Designing a nanobody against an alphaproteobacterial DUF4189 domain-containing protein

The site on this DUF4189 domain-containing protein from Alphaproteobacteria poses a problem of mixed chemistry. Aromatic side chains on its strands and helix lie among charged residues and exposed backbone groups, so a binder must cover the nonpolar surface while replacing the hydrogen bonds that nearby polar groups make with water. All structures and binding effects described here are computed and would need testing by experiment.

Target sequence: MLRILQTAIVSMALLAGTAMAQSAPQYWVTYAHDTKTGAWGLGWGKTDRQATINDALSRCAKPGCKSGDVTLARCIAAAQGTQGGPWFAAGNDANTAQGHAMRFCRNGGAGSTCEVQAVRCGG

Starting nanobody (VHH) sequence: EVQLVESGGGLVQPGGSLTLSCAASGFTFSSYIMAWYRQAPGKKRELVAFIFSTGGTDYMDSVKGRFTISRDNAKNSVYLQMNSLRAEDTAVYYCAAMRGYFMPASWGQGTLVTVSS

Computed backbone of the complex, before any changes:
Amino acid sequence: MLRILQTAIVSMALLAGTAMAQSAPQYWVTYAHDTKTGAWGLGWGKTDRQATINDALSRCAKPGCKSGDVTLARCIAAAQGTQGGPWFAAGNDANTAQGHAMRFCRNGGAGSTCEVQAVRCGG
Amino acid sequence: EVQLVESGGGLVQPGGSLTLSCAASGFTFSSYIMAWYRQAPGKKRELVAFIFSTGGTDYMDSVKGRFTISRDNAKNSVYLQMNSLRAEDTAVYYCAAMRGYFMPASWGQGTLVTVSS
């Protein structure tokens, strides 16, 4: 209840032009994945595209790791089941990122075995 | 090495139809979500349609009812049937292999579709 009211107050202040940059942050997200070993890693919370790619690759930590496309978003999630995956998705909040990652996982062949493995958000 | 090769682009009149094809190799095709993107001159590349490995599909609103994405896992191919074409459909169309929603892992080189009288 109180957090909803505070959010509305901040939104009203942005419309009045009195609040500093509460609009969408300029964070980048990506993932890295090695299809041979199954290793993966997330990159998040950075304002530089290449730094985000390097973050994901370093967390994936295998010679075969390759990054996906980098995108502007606050959050990124990974989901995986007993077979198939991992599956990734970006979102402007954790629930959106998780929901999209789980949709990909379920429809990517893992069905009801899908679970969120990680959610990472900047800011 | 992952390869995605698009074909079937060309010049077509408004109201006409065209089928795009994408031949895939170098990965386990049946385990990827496949997509078509397009990029009009001076615009960002945008998602047009995608198809899950299990067959479910989704489309951007402006193409629903006119475009149909399909896949043939035995032929490692994905298709885009485009009907009732309009001038605003003019773009380079790209095939993409996806593990990330809106974040493809691999892209083709593209095929040009021009809708013009």
């Amino acid at each position: 209840m109180l957090r909803i009211l505070q959010t509305a107050i901040v939104s009203m202040a942005l419309l009045a032009g009195t609040a500093m940059a509460q609009s969408a942050p300029q964070y980048w997200v990506t993932y890295a994945h090695d299809t041979k070993t199954g290793a993966w890693g997330l990159g998040w919370g950075k304002t530089d595209r290449q730094a985000t790619i390097n973050d994901a690759l370093s967390r994936c930590a295998k010679p075969g790791c390759k990054s996906g496309d980098v995108t502007l978003a606050r959050c990124i999630a990974a989901a995986q089941g007993t077979q198939g995956g991992p599956w990734f998705a970006a979102g402007n909040d954790a629930n959106t990122a998780q929901g999209h990652a789980m949709r990909f996982c379920r429809n990517g062949g893992a069905g009801s075995t899908c679970e969120v493995q990680a959610v990472r958000c900047g800011g | 090495e992952v390869q995605l090769v698009e074909s079937g682009g060309g010049l077509v009149q408004p109201g006409g139809s065209l089928t795009l094809s994408c031949a895939a190799s170098g990965f386990t095709f049946s385990s990827y979500i496949m997509a078509w993107y397009r990029q009009a001159p001076g615009k960002k590349r945008e998602l047009v349609a995608f198809i899950f490995s299990t067959g479910g599909t989704d489309y951007m609103d402006s193409v629903k009812g006119r475009f149909t994405i399909s896949r043939d896992n035995a032929k490692n191919s994905v298709y885009l049937q485009m009907n009732s074409l309009r001038a605003e459909d003019t773009a380079v169309y790209y095939c993409a292999a996806m593990r990330g929603y809106f974040m493809p892992a691999s892209w083709g080189q593209g095929t040009l579709v021009t809708v013009s009288s």

Residues are numbered sequentially along each chain, without an antibody numbering scheme. In the starting model, binder I33, F50, F52, M98 and Y101 gather around target F104, while CDR3 pairs with the backbone of target F88 and D69. Each variant is made from, and compared with, the best design so far, called the reference.

Where F52->S is made in CDR2, the binder's predicted affinity falls steeply. The phenylalanine lies against R103, F104 and N107 of the target helix, whereas the serine variant cannot be placed reliably. A small polar side chain probably leaves too much of that surface uncovered.

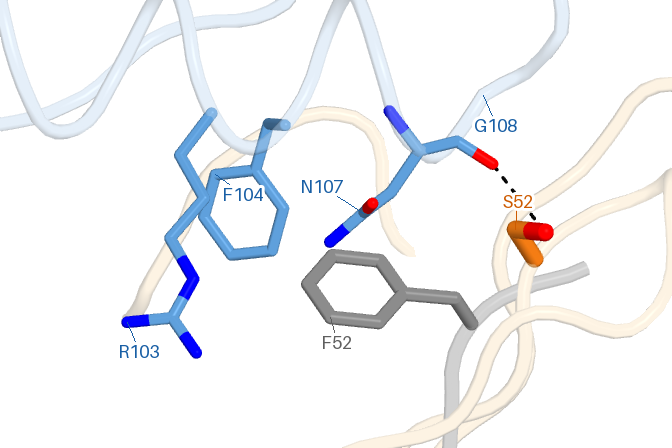
Binder F52->S near target R103, F104, N107 and G108, with the old side chain gray, the new one orange and target residues blue. These views use one predicted model apiece and draw its polar contacts as dashes; the text follows the consensus of the predictions, so the two can differ.

The expectation for M103->N in CDR3 is that it greatly weakens binding. Methionine nestles against target V29, T30, Y31, T71 and I76, and its backbone hydrogen bonds to Y31. No dependable binding arrangement emerges for asparagine, whose shorter, polar side chain seems poorly matched to this largely nonpolar patch.

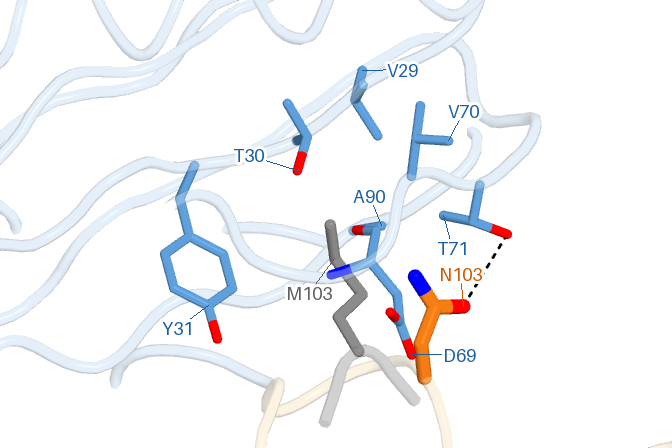
Binder M103->N with target V29, T30, Y31 and T71.

With T54->I in CDR2, predicted binding stays about where it is. Threonine hydrogen bonds to the backbone of target N107; isoleucine rests against that residue instead, and binder Y101 gains a hydrogen bond to target R103. The gains and the loss may roughly cancel. The reference keeps T54.

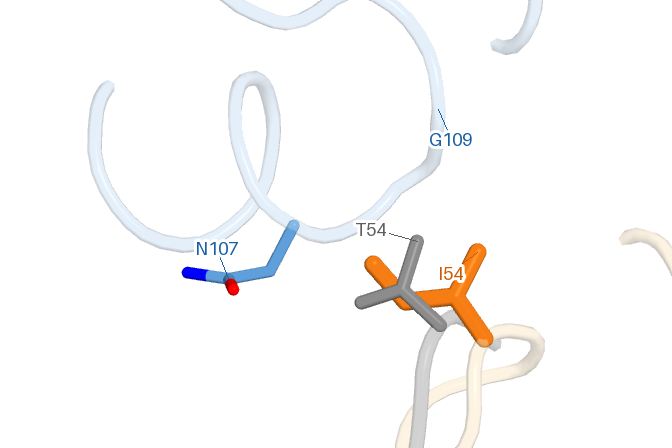
Binder T54->I beside target N107 and G109.

In the I33->W variant, the modelled bond with the target is much weaker than in the reference. This CDR1 isoleucine touches the rings of target W87 and F104. With tryptophan, the binder's placement becomes uncertain. Both side chains are hydrophobic, so the likely difficulty is the size and shape of the indole.

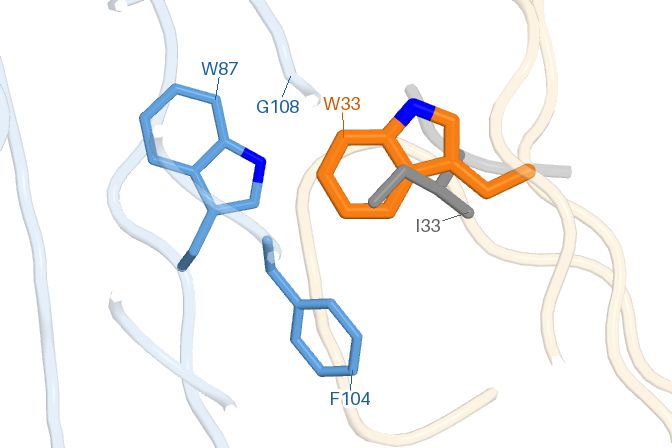
Binder I33->W with target W87, F104 and G108.

Bearing the F52->T substitution, the binder is predicted to bind far less strongly. The original ring covers target R103, F104 and N107, and no trustworthy contacts can be assigned to its replacement. Threonine offers a methyl group that serine lacks, but apparently neither can stand in for a broad aromatic face.

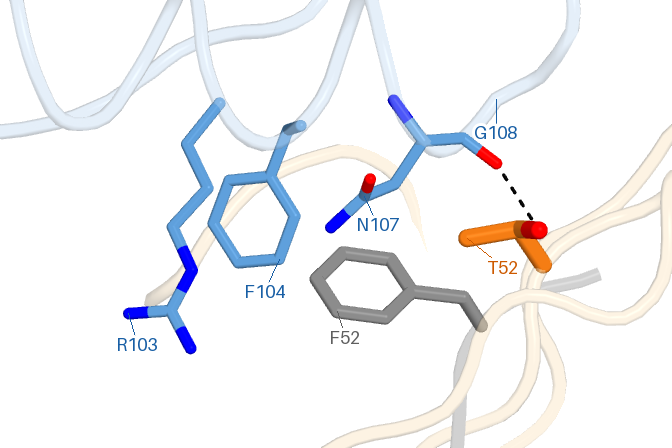
Binder F52->T near target R103, F104, N107 and G108.

Where G100->W is made in CDR3, computed affinity drops sharply. Glycine only grazes target Y31, F88 and F104, but it sits between binder R99 and Y101, which both pair with the backbone of target F88. The variant has no well-defined placement, perhaps because tryptophan crowds that pairing.

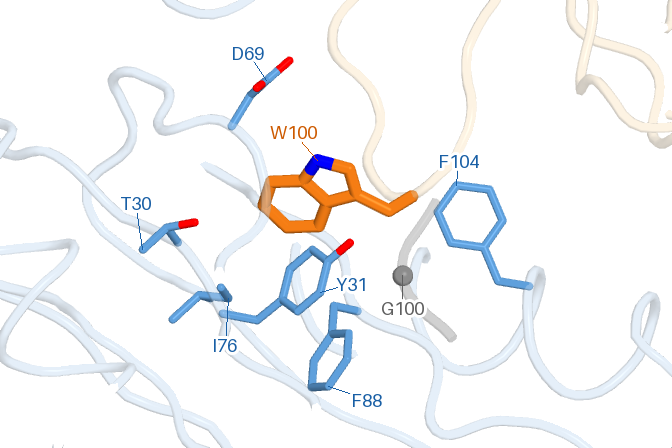
Binder G100->W with target Y31, I76, F88 and F104.

The prediction for M103->G is that it severely weakens binding. Glycine removes the whole side chain that meets target V29, T30, Y31, T71 and I76, and the resulting complex is too uncertain to interpret. Lost nonpolar contact and a more flexible CDR3 could both contribute.

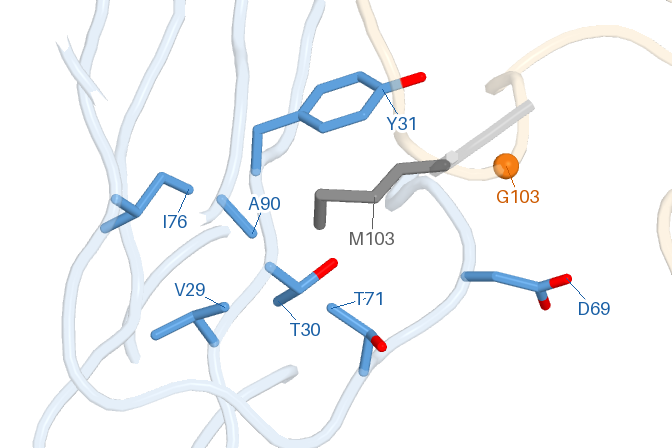
Binder M103->G with target V29, T30, Y31, T71 and I76.

What happens to modelled binding with G100->Q is that it goes far down. Glycine's light contact with target Y31, F88 and F104 gives way to an unresolved fit. Glutamine is slimmer and more flexible than tryptophan, which suggests that the restriction extends beyond bulky rings.

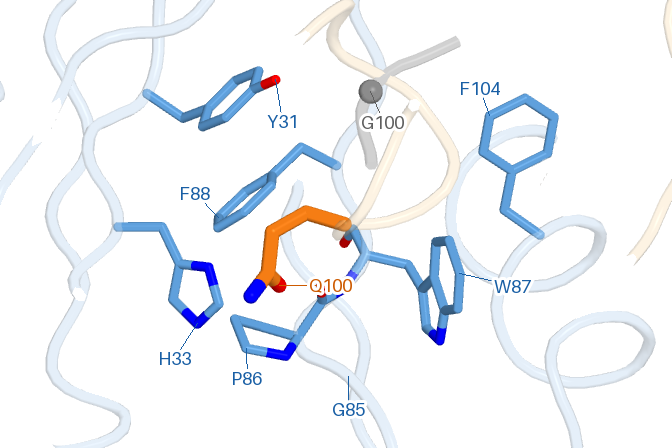
Binder G100->Q laid onto the earlier design's pose, with target Y31, W87, F88 and F104.

In the G100->Y variant, the bond with the target is predicted to be far weaker than in the reference. Tyrosine finds no convincing position where glycine skims target Y31, F88 and F104. The loop may need either the clearance that glycine leaves or the backbone angles it allows.

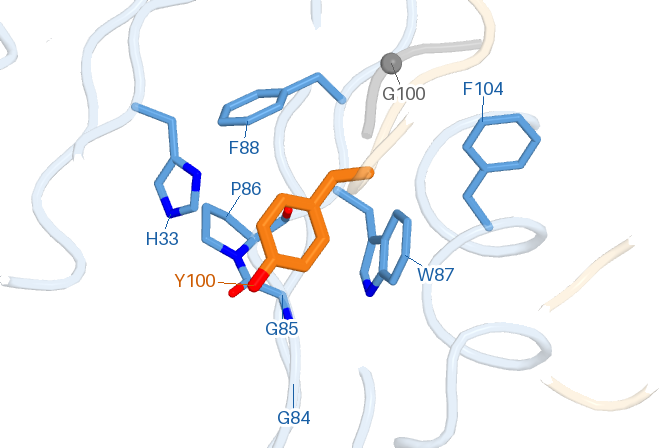
Binder G100->Y laid onto the earlier design's pose, with target G85, P86, W87, F88 and F104.

Bearing the I33->R substitution, the binder is expected to hold the target much less strongly. Arginine brings a long, charged side chain to the spot where isoleucine meets target W87 and F104, and no reliable complex results. Together with the tryptophan variant, this points to a preference for a compact nonpolar residue.

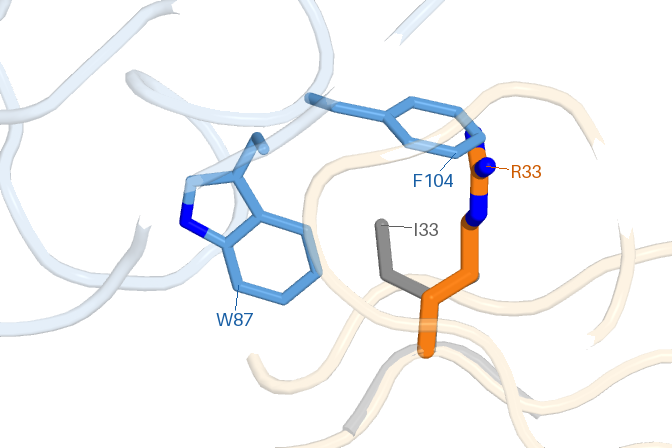
Binder I33->R laid onto the earlier design's pose, with target W87 and F104.

Where A105->Y is made in CDR3, predicted affinity climbs. Alanine scarcely reaches target Y31. Tyrosine lies against target Y31, T35 and K66, its hydroxyl hydrogen bonds to the backbone of target H33, and its own backbone bonds to target Y31 and K66. A ring with a polar tip appears to suit this partly polar surface. This variant becomes the reference.

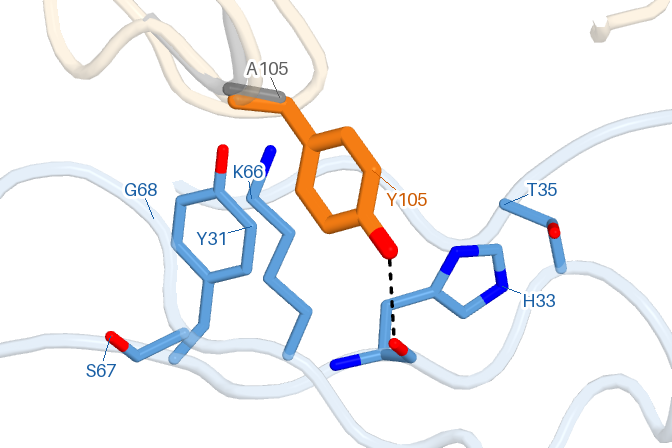
Binder A105->Y with target Y31, H33, T35 and K66.

The expectation for Y105->I is that it weakens binding relative to the new reference. Isoleucine touches target Y31, K66 and G68, but loses tyrosine's contact with T35 and its hydrogen bonds to Y31, H33 and K66. Nonpolar bulk alone seems insufficient here.

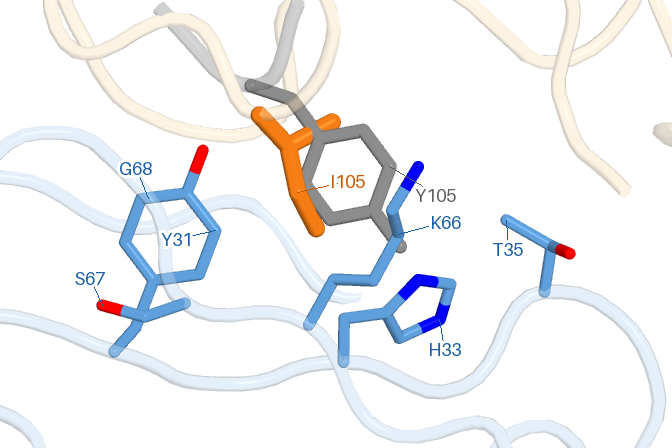
Binder Y105->I with target Y31, H33, T35, K66 and G68.

With Y105->F, computed binding goes down. The ring still meets target Y31 and T35, but the contact with K66 and the hydrogen bonds at this position disappear. Since only the hydroxyl is removed, its bond to the backbone of target H33 plausibly helps hold the whole residue in place. The reference keeps Y105.

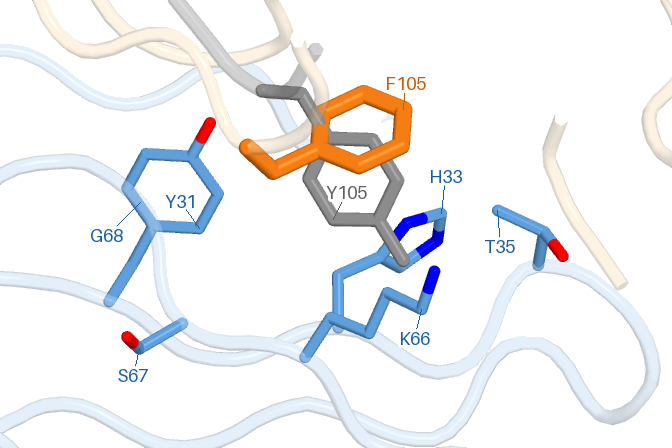
Binder Y105->F with target Y31, H33, T35 and K66.

In the M103->E variant, predicted binding is much weaker than in the reference. There, methionine contacts target T30, Y31 and T71 and retains its backbone hydrogen bond to Y31. The glutamate variant cannot be positioned with confidence. Burying a carboxylate, especially near target D69, is probably costly, and like asparagine and glycine it lacks methionine's long nonpolar surface.

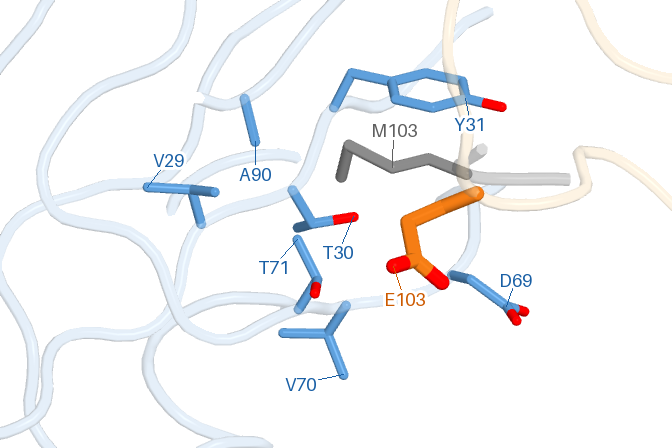
Binder M103->E laid onto the earlier design's pose, with target T30, Y31, D69 and T71.

Bearing the S106->K substitution in CDR3, the binder is predicted to bind far less strongly. Serine hydrogen bonds to target K66, while the lysine variant yields no credible set of contacts. Replacing a small polar partner with a long, positive side chain may cause both crowding and repulsion from the target's lysine.

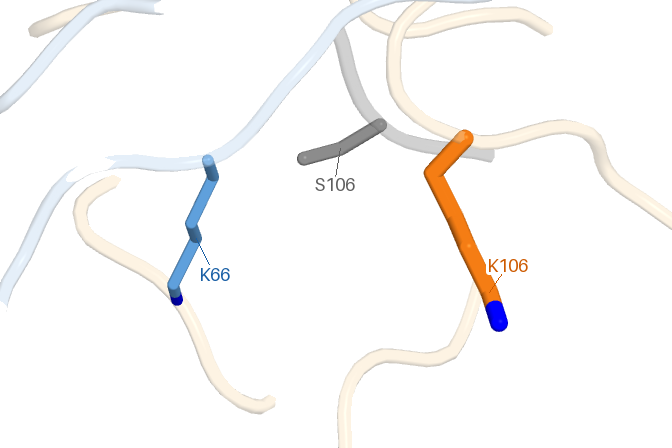
Binder S106->K beside target K66.

Where Y32->F is made in CDR1, modelled affinity rises. Tyrosine only brushes target H33 and T35, whereas phenylalanine settles against T35, and binder R99 gains contact with target H33 and W87. Removing a hydroxyl that has no evident partner on the target may let CDR1 and CDR3 sit more closely. This variant, which also carries Y105, becomes the reference.

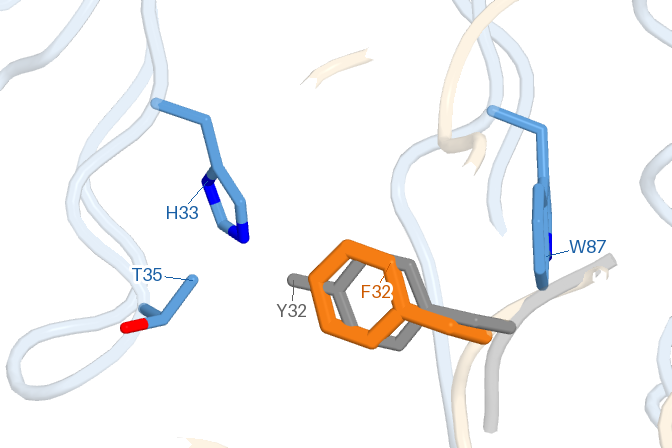
Binder Y32->F with target H33, T35 and W87.

The prediction for P104->K in CDR3 is that it greatly weakens binding. Proline rests on target D69, and their backbones share a hydrogen bond. With lysine the binding geometry is unclear, even though its charge could in principle complement the aspartate. Proline's rigid ring may be what shapes the loop for this pairing.

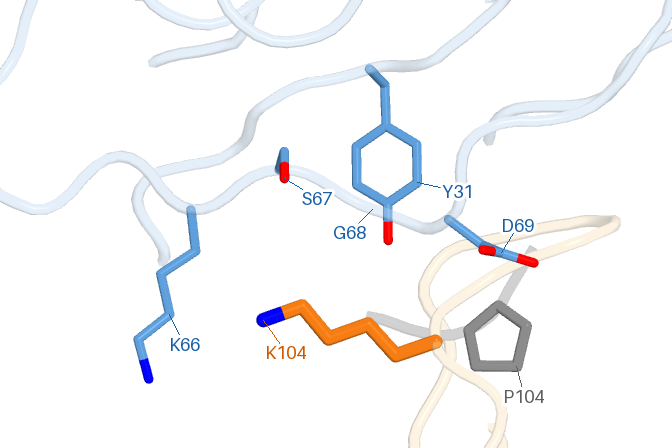
Binder P104->K with target Y31, K66, S67, G68 and D69.

What happens to predicted binding with S31->W in CDR1 is that it stays roughly put. Both side chains make only glancing contact with target W87, so the extra aromatic surface seems to go unused. Binder I33 and R99 lose their packing against W87, and the contacts do not explain why this costs so little. The reference keeps S31.

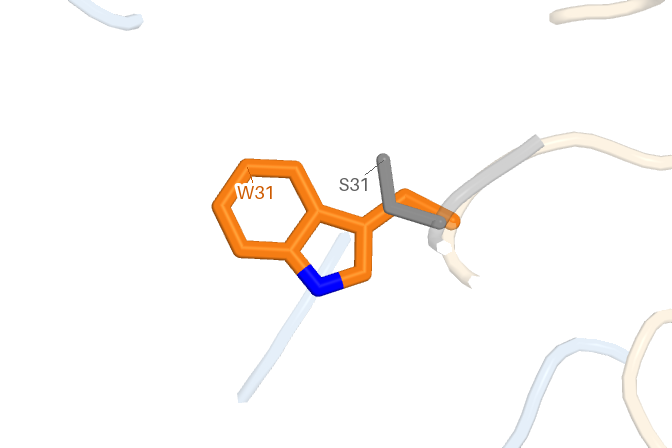
Binder S31->W, with no target residue close enough to be drawn.

The best design overall carries A105->Y and Y32->F. It is predicted to bind far better than the starting nanobody, although confidence in its modelled interface is only moderate.

Final sequence: EVQLVESGGGLVQPGGSLTLSCAASGFTFSSFIMAWYRQAPGKKRELVAFIFSTGGTDYMDSVKGRFTISRDNAKNSVYLQMNSLRAEDTAVYYCAAMRGYFMPYSWGQGTLVTVSS

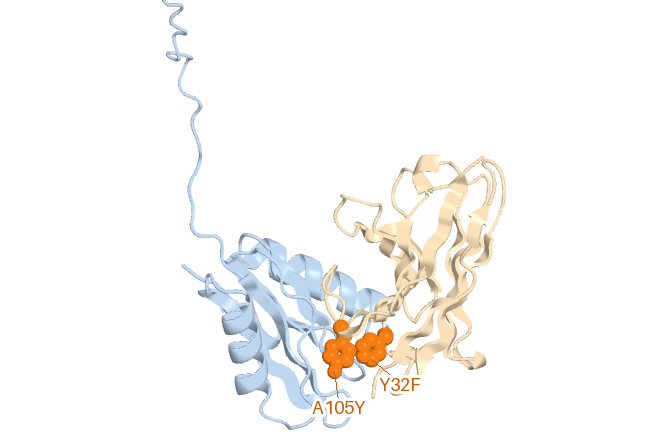
The whole final complex, with the target pale blue, the binder pale orange and the side chains that differ from the start as orange spheres.

The predictions favor a binder that covers the target's nonpolar patches with side chains of matching size: compact I33 against target W87 and F104, aromatic F52 on the target helix, and long, uncharged M103 near target V29, Y31 and I76. At binder position 105 they favor tyrosine, whose hydroxyl reaches the backbone of target H33, and at position 32 phenylalanine, beside target T35. A hydroxyl thus seems to help where it has a partner. The modelled interface also relies on the backbone pairing of binder R99 and Y101 with target F88, a salt bridge from binder D58 to target R103, and a hydrogen bond from framework W107 to target D69, though no variant tests these positions.

Within CDR3, the predictions favor keeping glycine at 100, proline at 104 and serine at 106, while binder positions 31 and 54 each tolerate the substitution tried without benefit. They argue against small polar residues at binder position 52, bulky or charged ones at 33, large side chains at 100, a shortened or charged side chain at 103, loss of the hydroxyl at 105, and lysine at 104 or 106.